Side-chain replacements in a minibinder against a DUF4399 domain-containing protein

The target was a DUF4399 domain-containing protein from a Gemmatimonadota bacterium.

Target sequence: MVLGCGGGGDTQEADAGMAEEAAVPARVTITQPADGAVVDAGPVLFVMETEGLEIVEAGNMNPGTGHHHLVVNGDIDWALPVPNDPGVHYHMGLAQTEFTIEDLTPGEHRVISVVADGVHIPLDPPVADTITITVR

Starting minibinder sequence: GERERERERERDIAAMREFVRKGFALFREQIDDPEQLAPHVVNMFEKKLPKRIGHPPSPEVYRQFYSLLASLLSQ

Co-folded model of the target and the binder:
């Protein structure tokens, strides 16, 4: 039958289907505590904010998604799943964007927030932030 | 020469085995569905090992990987 005549279109719609998917690089920031904060012993609330990705539950493998882990006084092997050792690794597997650590000892702590995929492997390129806090 | 290639292959196999054992243990602790364990370990091997050893895995590294994976799954 009749083929649609496309000649009447003034369509500069080239970018409509090509949304700027790579426009915002993925990043995470620990917004609380502030880097360098001095806090008293007891529970410490960590708050993370993200750009360029969606925070989802662990197990979700969709591109552009992840979930938070916190690593206290530890290093990250960027190719392996983030471990879950008590006192070192804290896991936000239900899409939490905040987490309270209750067992920090007095002294300095280096805290890394890292975003991992649904099977707990850090995103590549890395999406992480590091602060140092002091517990008195 | 051949001595150097053999040593590289041996280093790659050793690196693969250490890497896979660590990853397998971590996945086993944290993956809810045990039927998904092997697929995720395979994906980790394929996506991450090349960067870790600095080149694509050789066919022998692949053979050793699958042998190791089968052994780990049987435990």
């Amino acid at each position: 039958m009749v083929l649609g005549c496309g000649g009447g279109g003034d369509t500069q719609e080239a970018d409509a289907g090509m949304a700027e998917e790579a426009a915002v690089p993925a990043r995470v920031t620990i917004t609380q505590p502030a880097d360098g904060a001095v806090v008293d012993a007891g529970p410490v609330l960590f708050v993370m904010e993200t750009e360029g990705l969606e925070i989802v539950e662990a197990g979700n493998m969709n591109p552009g998604t992840g979930h938070h882990h916190l690593v206290v006084n530890g290093d990250i092997d960027w190719a392996l799943p983030v471990p879950n050792d008590p006192g070192v690794h804290y896991h936000m597997g239900l899409a939490q964007t905040e987490f309270t650590i209750e067992d920090l000892t007095p002294g300095e702590h280096r805290v890394i927030s890292v975003v991992a995929d649904g099977v707990h492997i850090p995103l590549d390129p890395p999406v992480a932030d590091t602060i140092t806090i002091t517990v008195r | 020469g051949e001595r150097e290639r053999e040593r590289e292959r041996e280093r790659d196999i050793a690196a693969m085995r250490e890497f896979v054992r660590k990853g397998f243990a971590l996945f086993r602790e944290q993956i809810d569905d045990p039927e998904q364990l092997a697929p995720h370990v395979v994906n980790m091997f394929e996506k991450k090992l090349p960067k870790r050893i600095g080149h694509p895995p050789s066919p022998e590294v692949y053979r050793q990987f699958y042998s190791l994976l089968a052994s780990l799954l049987s435990q």

Binding was never measured; every structure and outcome described here is a computed prediction.

The first candidate, S71L, was predicted to bind better than the starting design. Position 71 lay in the binder's third helix, and neither serine nor leucine made steady contact with the target. Leucine favors helices and may have stabilized the fold, but the contacts did not explain the gain. This candidate became the incumbent, the design on which further replacements were made.

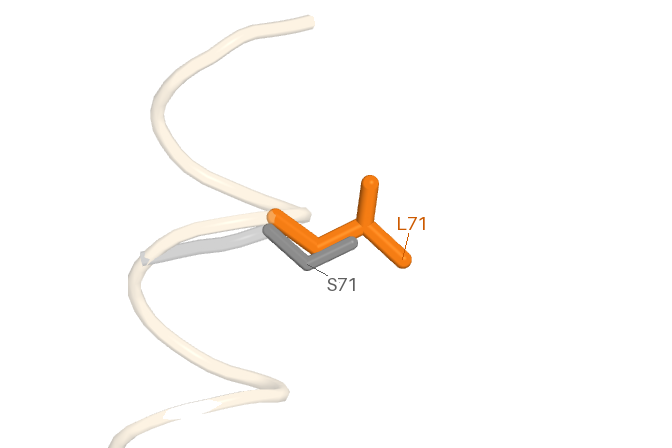
S71L, with no target residue near enough to draw; close-ups show the old side chain in gray, the new one in orange and any target residues in blue. Here and below, any dashes link polar atoms that lie close in one sampled model; only those that persist from model to model count as bonds in the text.

With K48Y, in the second helix, predicted binding dropped. Tyrosine rested against the target's Ala79 as lysine had, and the neighboring binder residue Lys47 gained packing and a salt bridge with the target's Asp124. These contacts offered no clear reason for the decline, and the incumbent stayed.

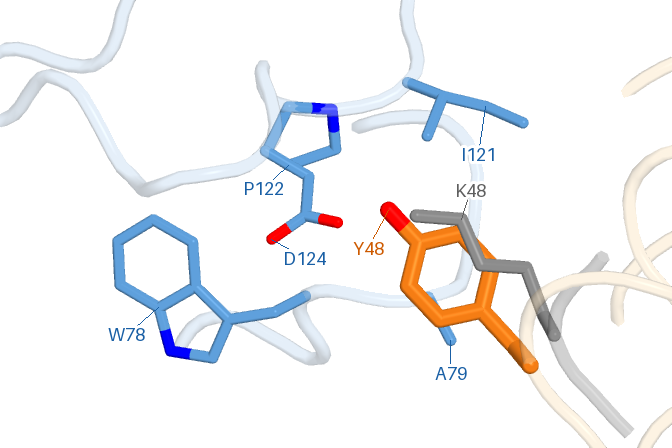
K48Y beside target residues Trp78, Ala79, Ile121, Pro122 and Asp124.

When L26I+K48Y was tried, the incumbent remained by far the better predicted binder. Leu26, in the binder's first helix, had lain against the target's Pro81 and Pro83, but the candidate could not be placed on the target with confidence. Since K48Y alone had cost less, isoleucine seemed to add to the damage in this setting, perhaps because it branches closer to the backbone than leucine.

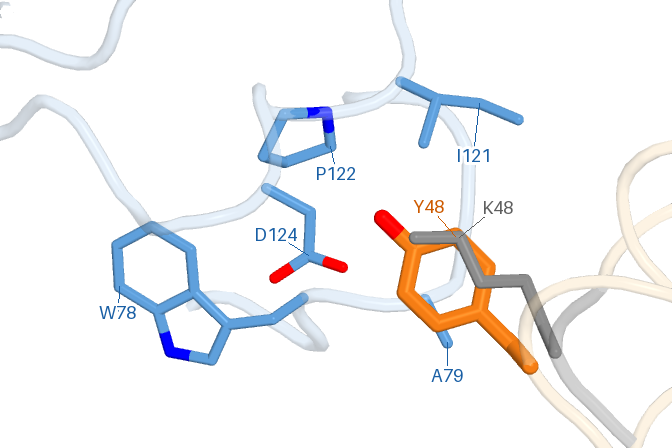
The K48Y replacement of L26I+K48Y, with target residues including Ala79, Ile121 and Asp124.

Next came M44W+K48Y, which helped predicted binding. In the binder's second helix, Met44 had touched the target's Ile121. Tryptophan kept that contact and added a hydrogen bond to the backbone of target Ala79, something its ring NH can offer and a methionine side chain cannot. The binder's Tyr48 now reached both Ala79 and Ile121, and its Lys47 paired with target Asp124.

Because K48Y alone had hurt the same incumbent, M44W made the difference, although its effect without the tyrosine was not tested here. The two aromatic rings plausibly fitted together around the target's Ile121. Both replacements were carried forward.

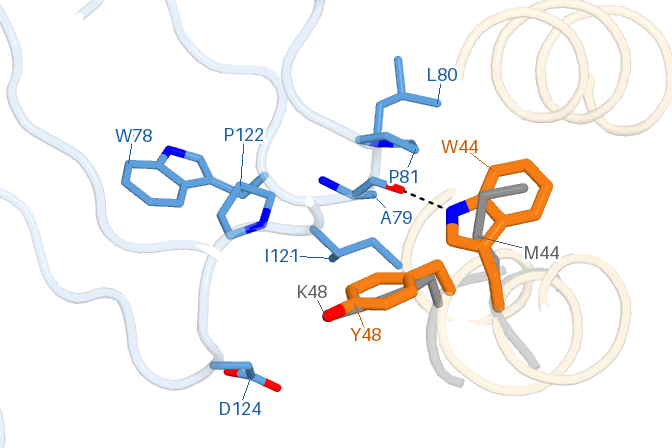
M44W+K48Y among target residues including Ala79, Leu80, Pro81 and Ile121.

After F27L+Y48K, the predicted affinity was far lower. Phe27, in the binder's first helix, had spanned the target's Pro81, Val119 and Ile121, whereas leucine reached only the first two. Lysine at position 48 kept target Ala79 but also lost Ile121, and the salt bridge from binder Lys47 to Asp124 disappeared. Uncovering the hydrophobic Ile121 at both positions was a likely cause, though the blame could not be divided.

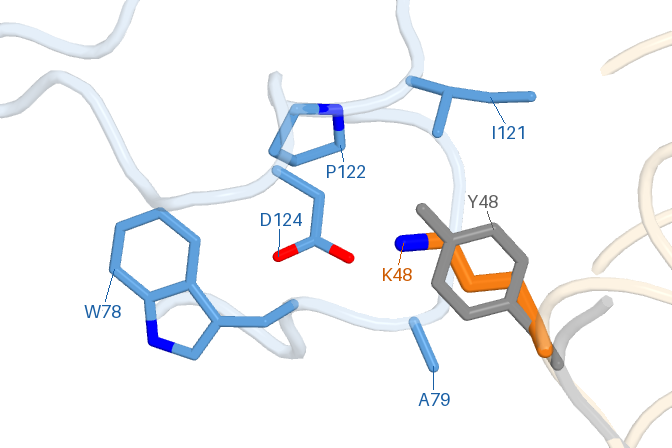
The Y48K replacement of F27L+Y48K, with target residues including Ala79, Ile121 and Asp124.

Within the first helix, K22G+F27V greatly decreased the computed affinity. The binder's Lys22 had only grazed the target's Leu80, while its Phe27 had covered a hydrophobic patch. With both replaced, no reliable complex emerged. Glycine tends to loosen a helix, and valine is much shorter than phenylalanine, so either could have contributed. Neither was kept.

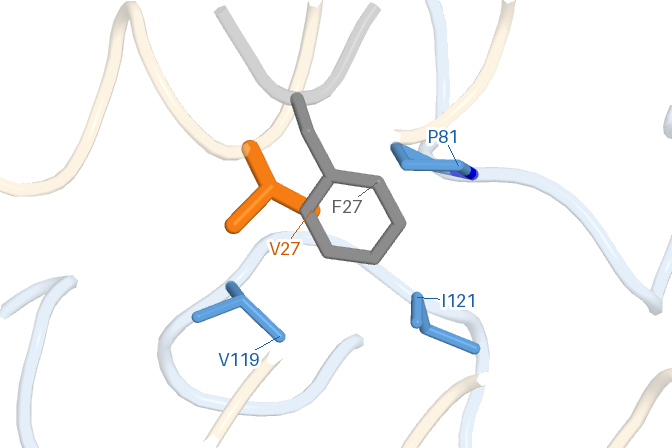
F27V facing target residues Pro81, Val119 and Ile121.

Against the incumbent, L26I+K51R was predicted to give a better binder. Isoleucine at position 26 retained the target's Pro81 and Pro83 but gave up the contact that leucine had by then made with Leu80. In the second helix, arginine preserved the salt bridge from position 51 to target Asp124. Its broad guanidinium group may have suited the carboxylate better, but neither replacement was tried alone. Both entered the incumbent, so L26I, harmful earlier without Trp44, was at least tolerated in these new surroundings.

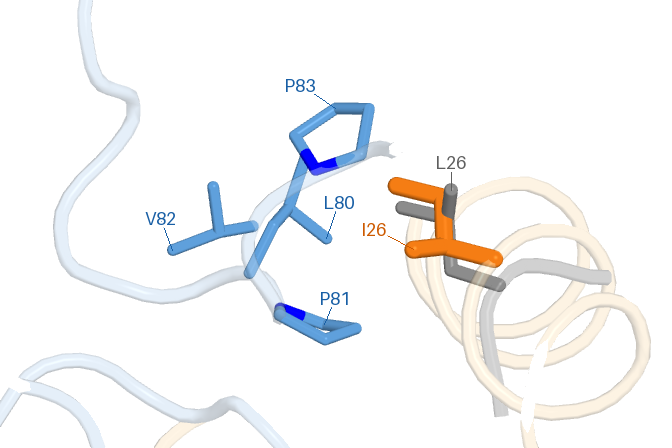
L26I alongside target residues Leu80, Pro81, Val82 and Pro83.

Given K22T+F27I, predicted binding stayed about level. Threonine touched the target's Leu80 as lysine had, and isoleucine at position 27 held Pro81 and Val119 but lost Ile121. Nearby, the binder's Ile26 gained target Val82 and His120, while its Gln30 gained target Ala58 and lost a hydrogen bond to the Val82 backbone. The new packing may have offset the losses, and contact between position 27 and Ile121 was evidently not indispensable. The incumbent was retained.

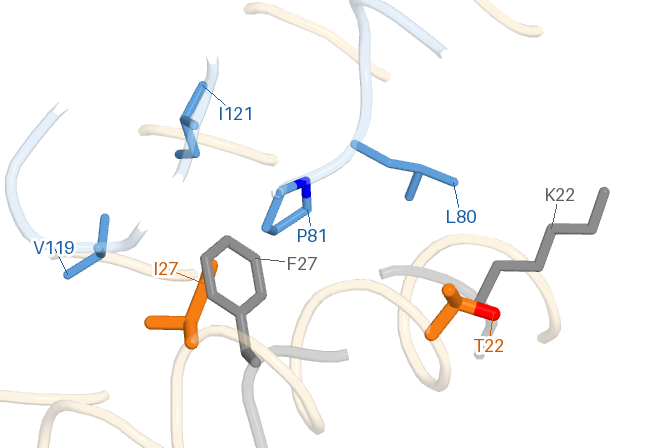
K22T+F27I with target residues Leu80, Pro81, Val119 and Ile121.

Faced with F19L, the incumbent was much the stronger binder in the prediction. Phe19, in the binder's first helix, had sat against the target's Ala79 and Leu80, which leucine only brushed. As this replacement came alone, it suggested that hydrophobic character was insufficient here and that the reach and flat face of the ring mattered.

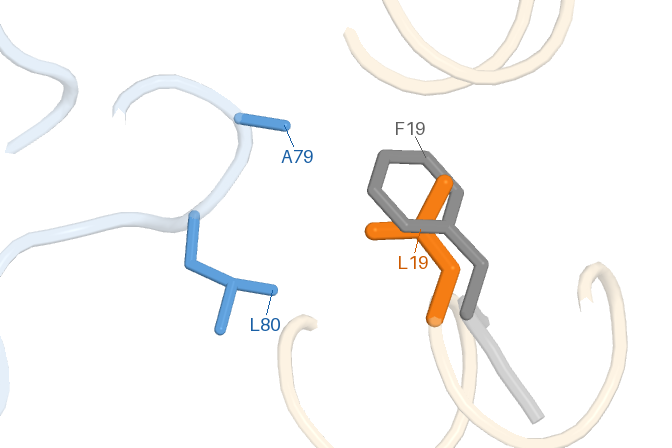
F19L next to target residues Ala79 and Leu80.

The following candidate, Q30R+R51P, hurt predicted binding. Gln30, at the end of the binder's first helix, had hydrogen-bonded to the backbone of target Val82 and leaned on His120. Arginine kept both interactions, adding a hydrogen bond to the target's Pro83 backbone and contact with Asn84. Proline at position 51, however, gave up the salt bridge to target Asp124. That loss, together with proline's tendency to disrupt helices, probably outweighed any benefit at position 30, and the pair was set aside.

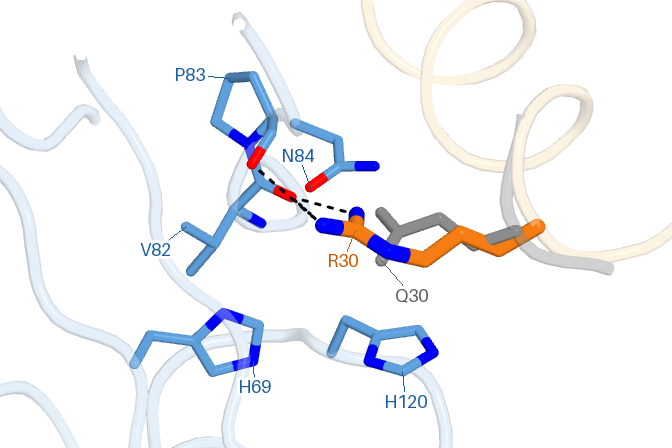
Q30R near target residues His69, Val82, Pro83, Asn84 and His120.

After F19L+Y48K, the expected affinity was far below the incumbent's. Both binder rings had bordered the target's Ala79, with Phe19 also on Leu80 and Tyr48 on Ile121. Without them, the binder's placement was uncertain. F19L had already been very damaging alone, so this candidate said little about the lysine.

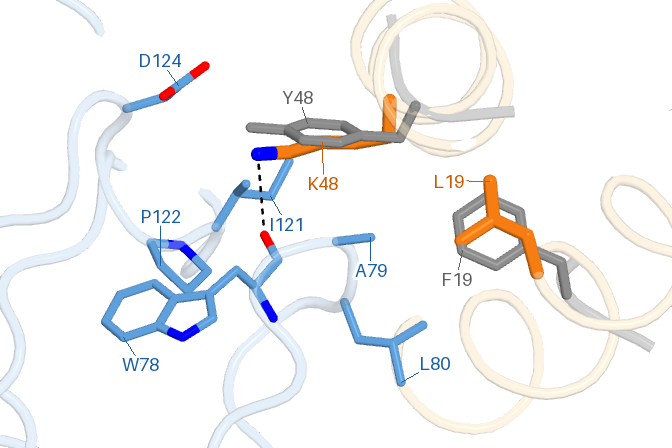
F19L+Y48K with target residues including Ala79, Leu80 and Ile121.

On its own, Y48I sharply decreased the predicted affinity. Tyrosine had bridged the target's Ala79 and Ile121, whereas isoleucine yielded no dependable binding arrangement. A short, branched side chain presumably could not span the two target loop segments. The tyrosine that had been a liability beside the binder's Met44 thus appeared valuable in an incumbent carrying Trp44, and it stayed.

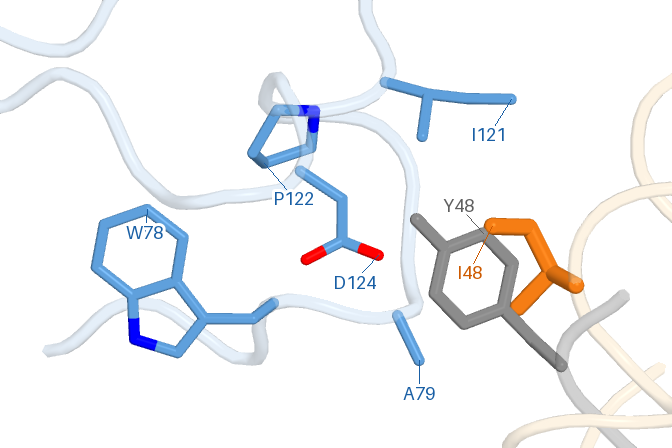
Y48I beside target residues Trp78, Ala79, Ile121, Pro122 and Asp124.

Relative to the incumbent, G23E+W44Y was predicted to leave a far poorer binder. Gly23, in the binder's first helix, had lain just within reach of the target's Leu80 and Pro81. The binder's Trp44 had contacted target Leu80 and Ile121 while bonding to the Ala79 backbone. The candidate's own contacts could not be assigned with confidence. Glutamate may have forced a charge into a tight nonpolar space, and tyrosine may have missed the tryptophan's hydrogen bond, but the effects were not separable.

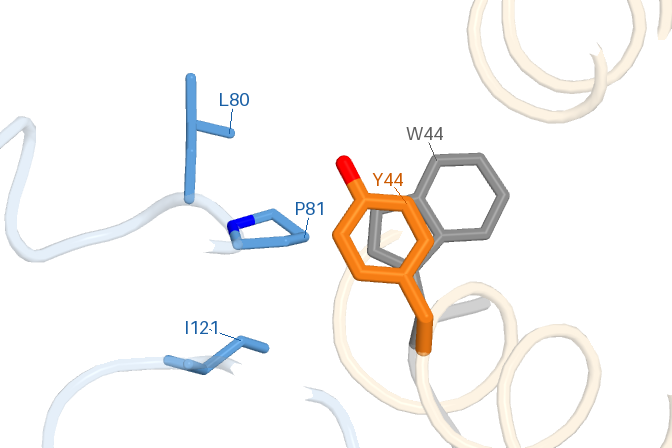
W44Y with target residues Leu80, Pro81 and Ile121, the old binder laid onto the new pose.

With W44V alone, modelled binding fell steeply, and no convincing complex was found. Valine has no side-chain donor for the backbone of target Ala79 and much less surface to offer Leu80 and Ile121. The result supported a central role for the binder's Trp44, which was retained, without showing whether its size or its hydrogen bond mattered more.

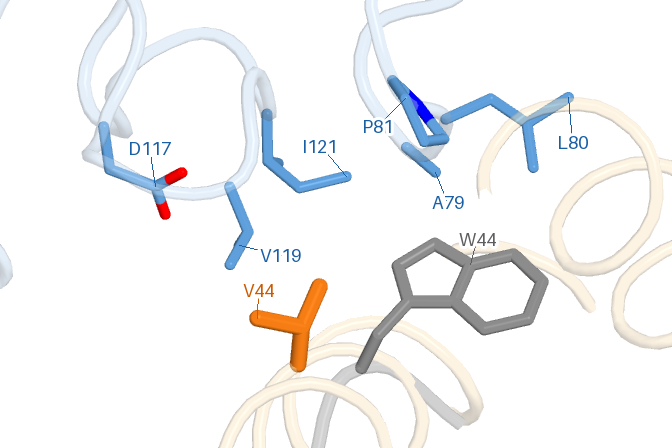
W44V among target residues including Ala79, Leu80, Pro81 and Ile121.

When F27L+Y48K was tried again, now in a binder carrying Ile26 and Arg51, the incumbent was predicted to bind far better. Leucine at position 27 touched only the target's Pro81. Lysine at position 48 kept target Ala79 and bonded to the Pro122 backbone, but lost Ile121. The binder's Ile31, in the loop after the first helix, left target Val119, and its Lys47 lost the bridge to Asp124. A new hydrogen bond from binder Gln30 to target His120, and contact between binder Trp44 and target Pro81, apparently did not compensate.

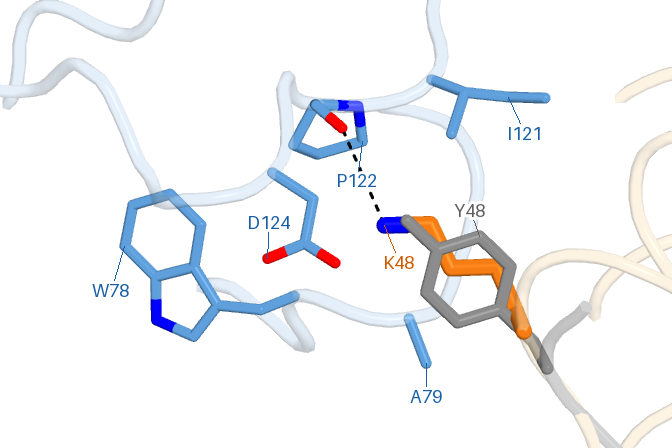
The Y48K replacement of F27L+Y48K, with target residues including Ala79, Ile121 and Pro122.

Then came F27Y+H40M, which badly hurt predicted binding. Tyrosine at position 27 kept the target's Pro81 and Val119 and bonded to the Val119 backbone, but lost Ile121. His40, in the binder's second helix, had touched target Met61 and Val119, while methionine reached only Val119. Also lost were the links from binder Gln30, Ile31 and Lys47 to target Val82, Val119 and Asp124, respectively. Accommodating the new hydroxyl may have disturbed these neighbors, although H40M could equally have been responsible. The incumbent stood.

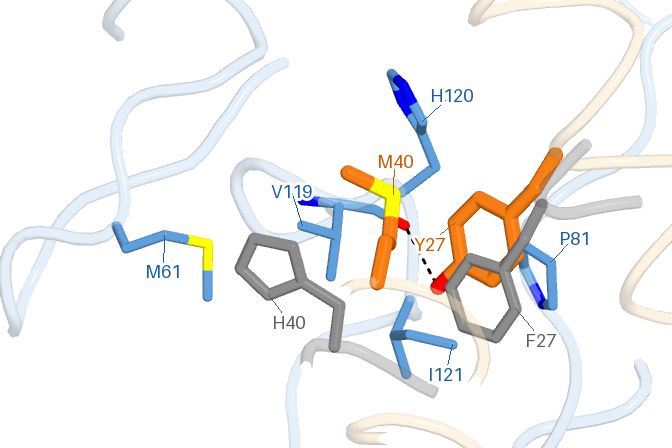
F27Y+H40M with target residues Met61, Pro81, Val119, His120 and Ile121.

After G23N, the computed affinity was far lower. Where glycine had only skimmed the target's Leu80 and Pro81, asparagine pressed against Leu80, and the binder shifted. Its Ile26 and Phe27 picked up target Leu80 and its Gln30 met Pro81, but its Phe19 lost Ala79 and Leu80, and its Lys22 lost Leu80. The absence of a side chain at position 23 had probably allowed the first helix to settle close to the target loop. The replacement was discarded.

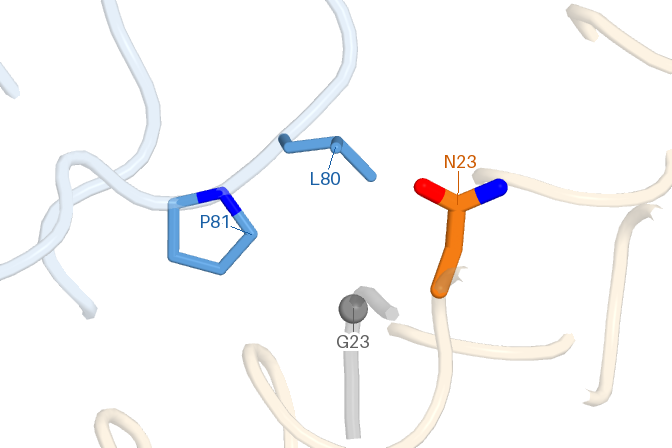
G23N opposite target residues Leu80 and Pro81.

The best design overall was therefore the incumbent carrying L26I+M44W+K48Y+K51R+S71L. It was predicted to bind far better than the starting design, and its interface was modelled with confidence.

Final sequence: GERERERERERDIAAMREFVRKGFAIFREQIDDPEQLAPHVVNWFEKYLPRRIGHPPSPEVYRQFYSLLALLLSQ

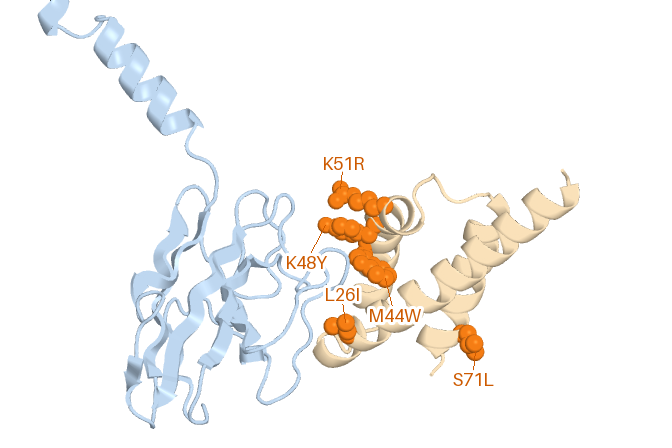
The whole final complex, with the target in pale blue, the binder in pale orange and the side chains that differ from the start as orange spheres.

The predictions favored a binder that covered two target loop segments, Ala79 to Pro83 and Val119 to Ile121, with aromatic side chains. Single replacements gave the clearest support to the binder's Phe19, Trp44 and Tyr48, the tyrosine being useful only in designs that also had the tryptophan. They likewise favored glycine at binder position 23, where room seemed to matter more than contact. Position 27 was well served by phenylalanine; isoleucine was tolerated alongside K22T, while leucine, valine and tyrosine appeared only in pairs that fared much worse.

Around this center, the favored binder placed Ile26 on the target's Pro81 and Pro83, Ile31 and His40 on its Val119, and Gln30 at its Val82 backbone. Positive side chains met the target's acids, with binder Lys47 and Arg51 at Asp124 and binder Arg52 at Asp77, though their individual worth was not isolated. Leucine was preferred at binder position 71, away from the interface. The predictions argued against trading the key rings for smaller aliphatic groups, crowding position 23 and, less certainly, putting proline at position 51. Added hydrogen bonds did not rescue candidates that gave up established packing or salt bridges.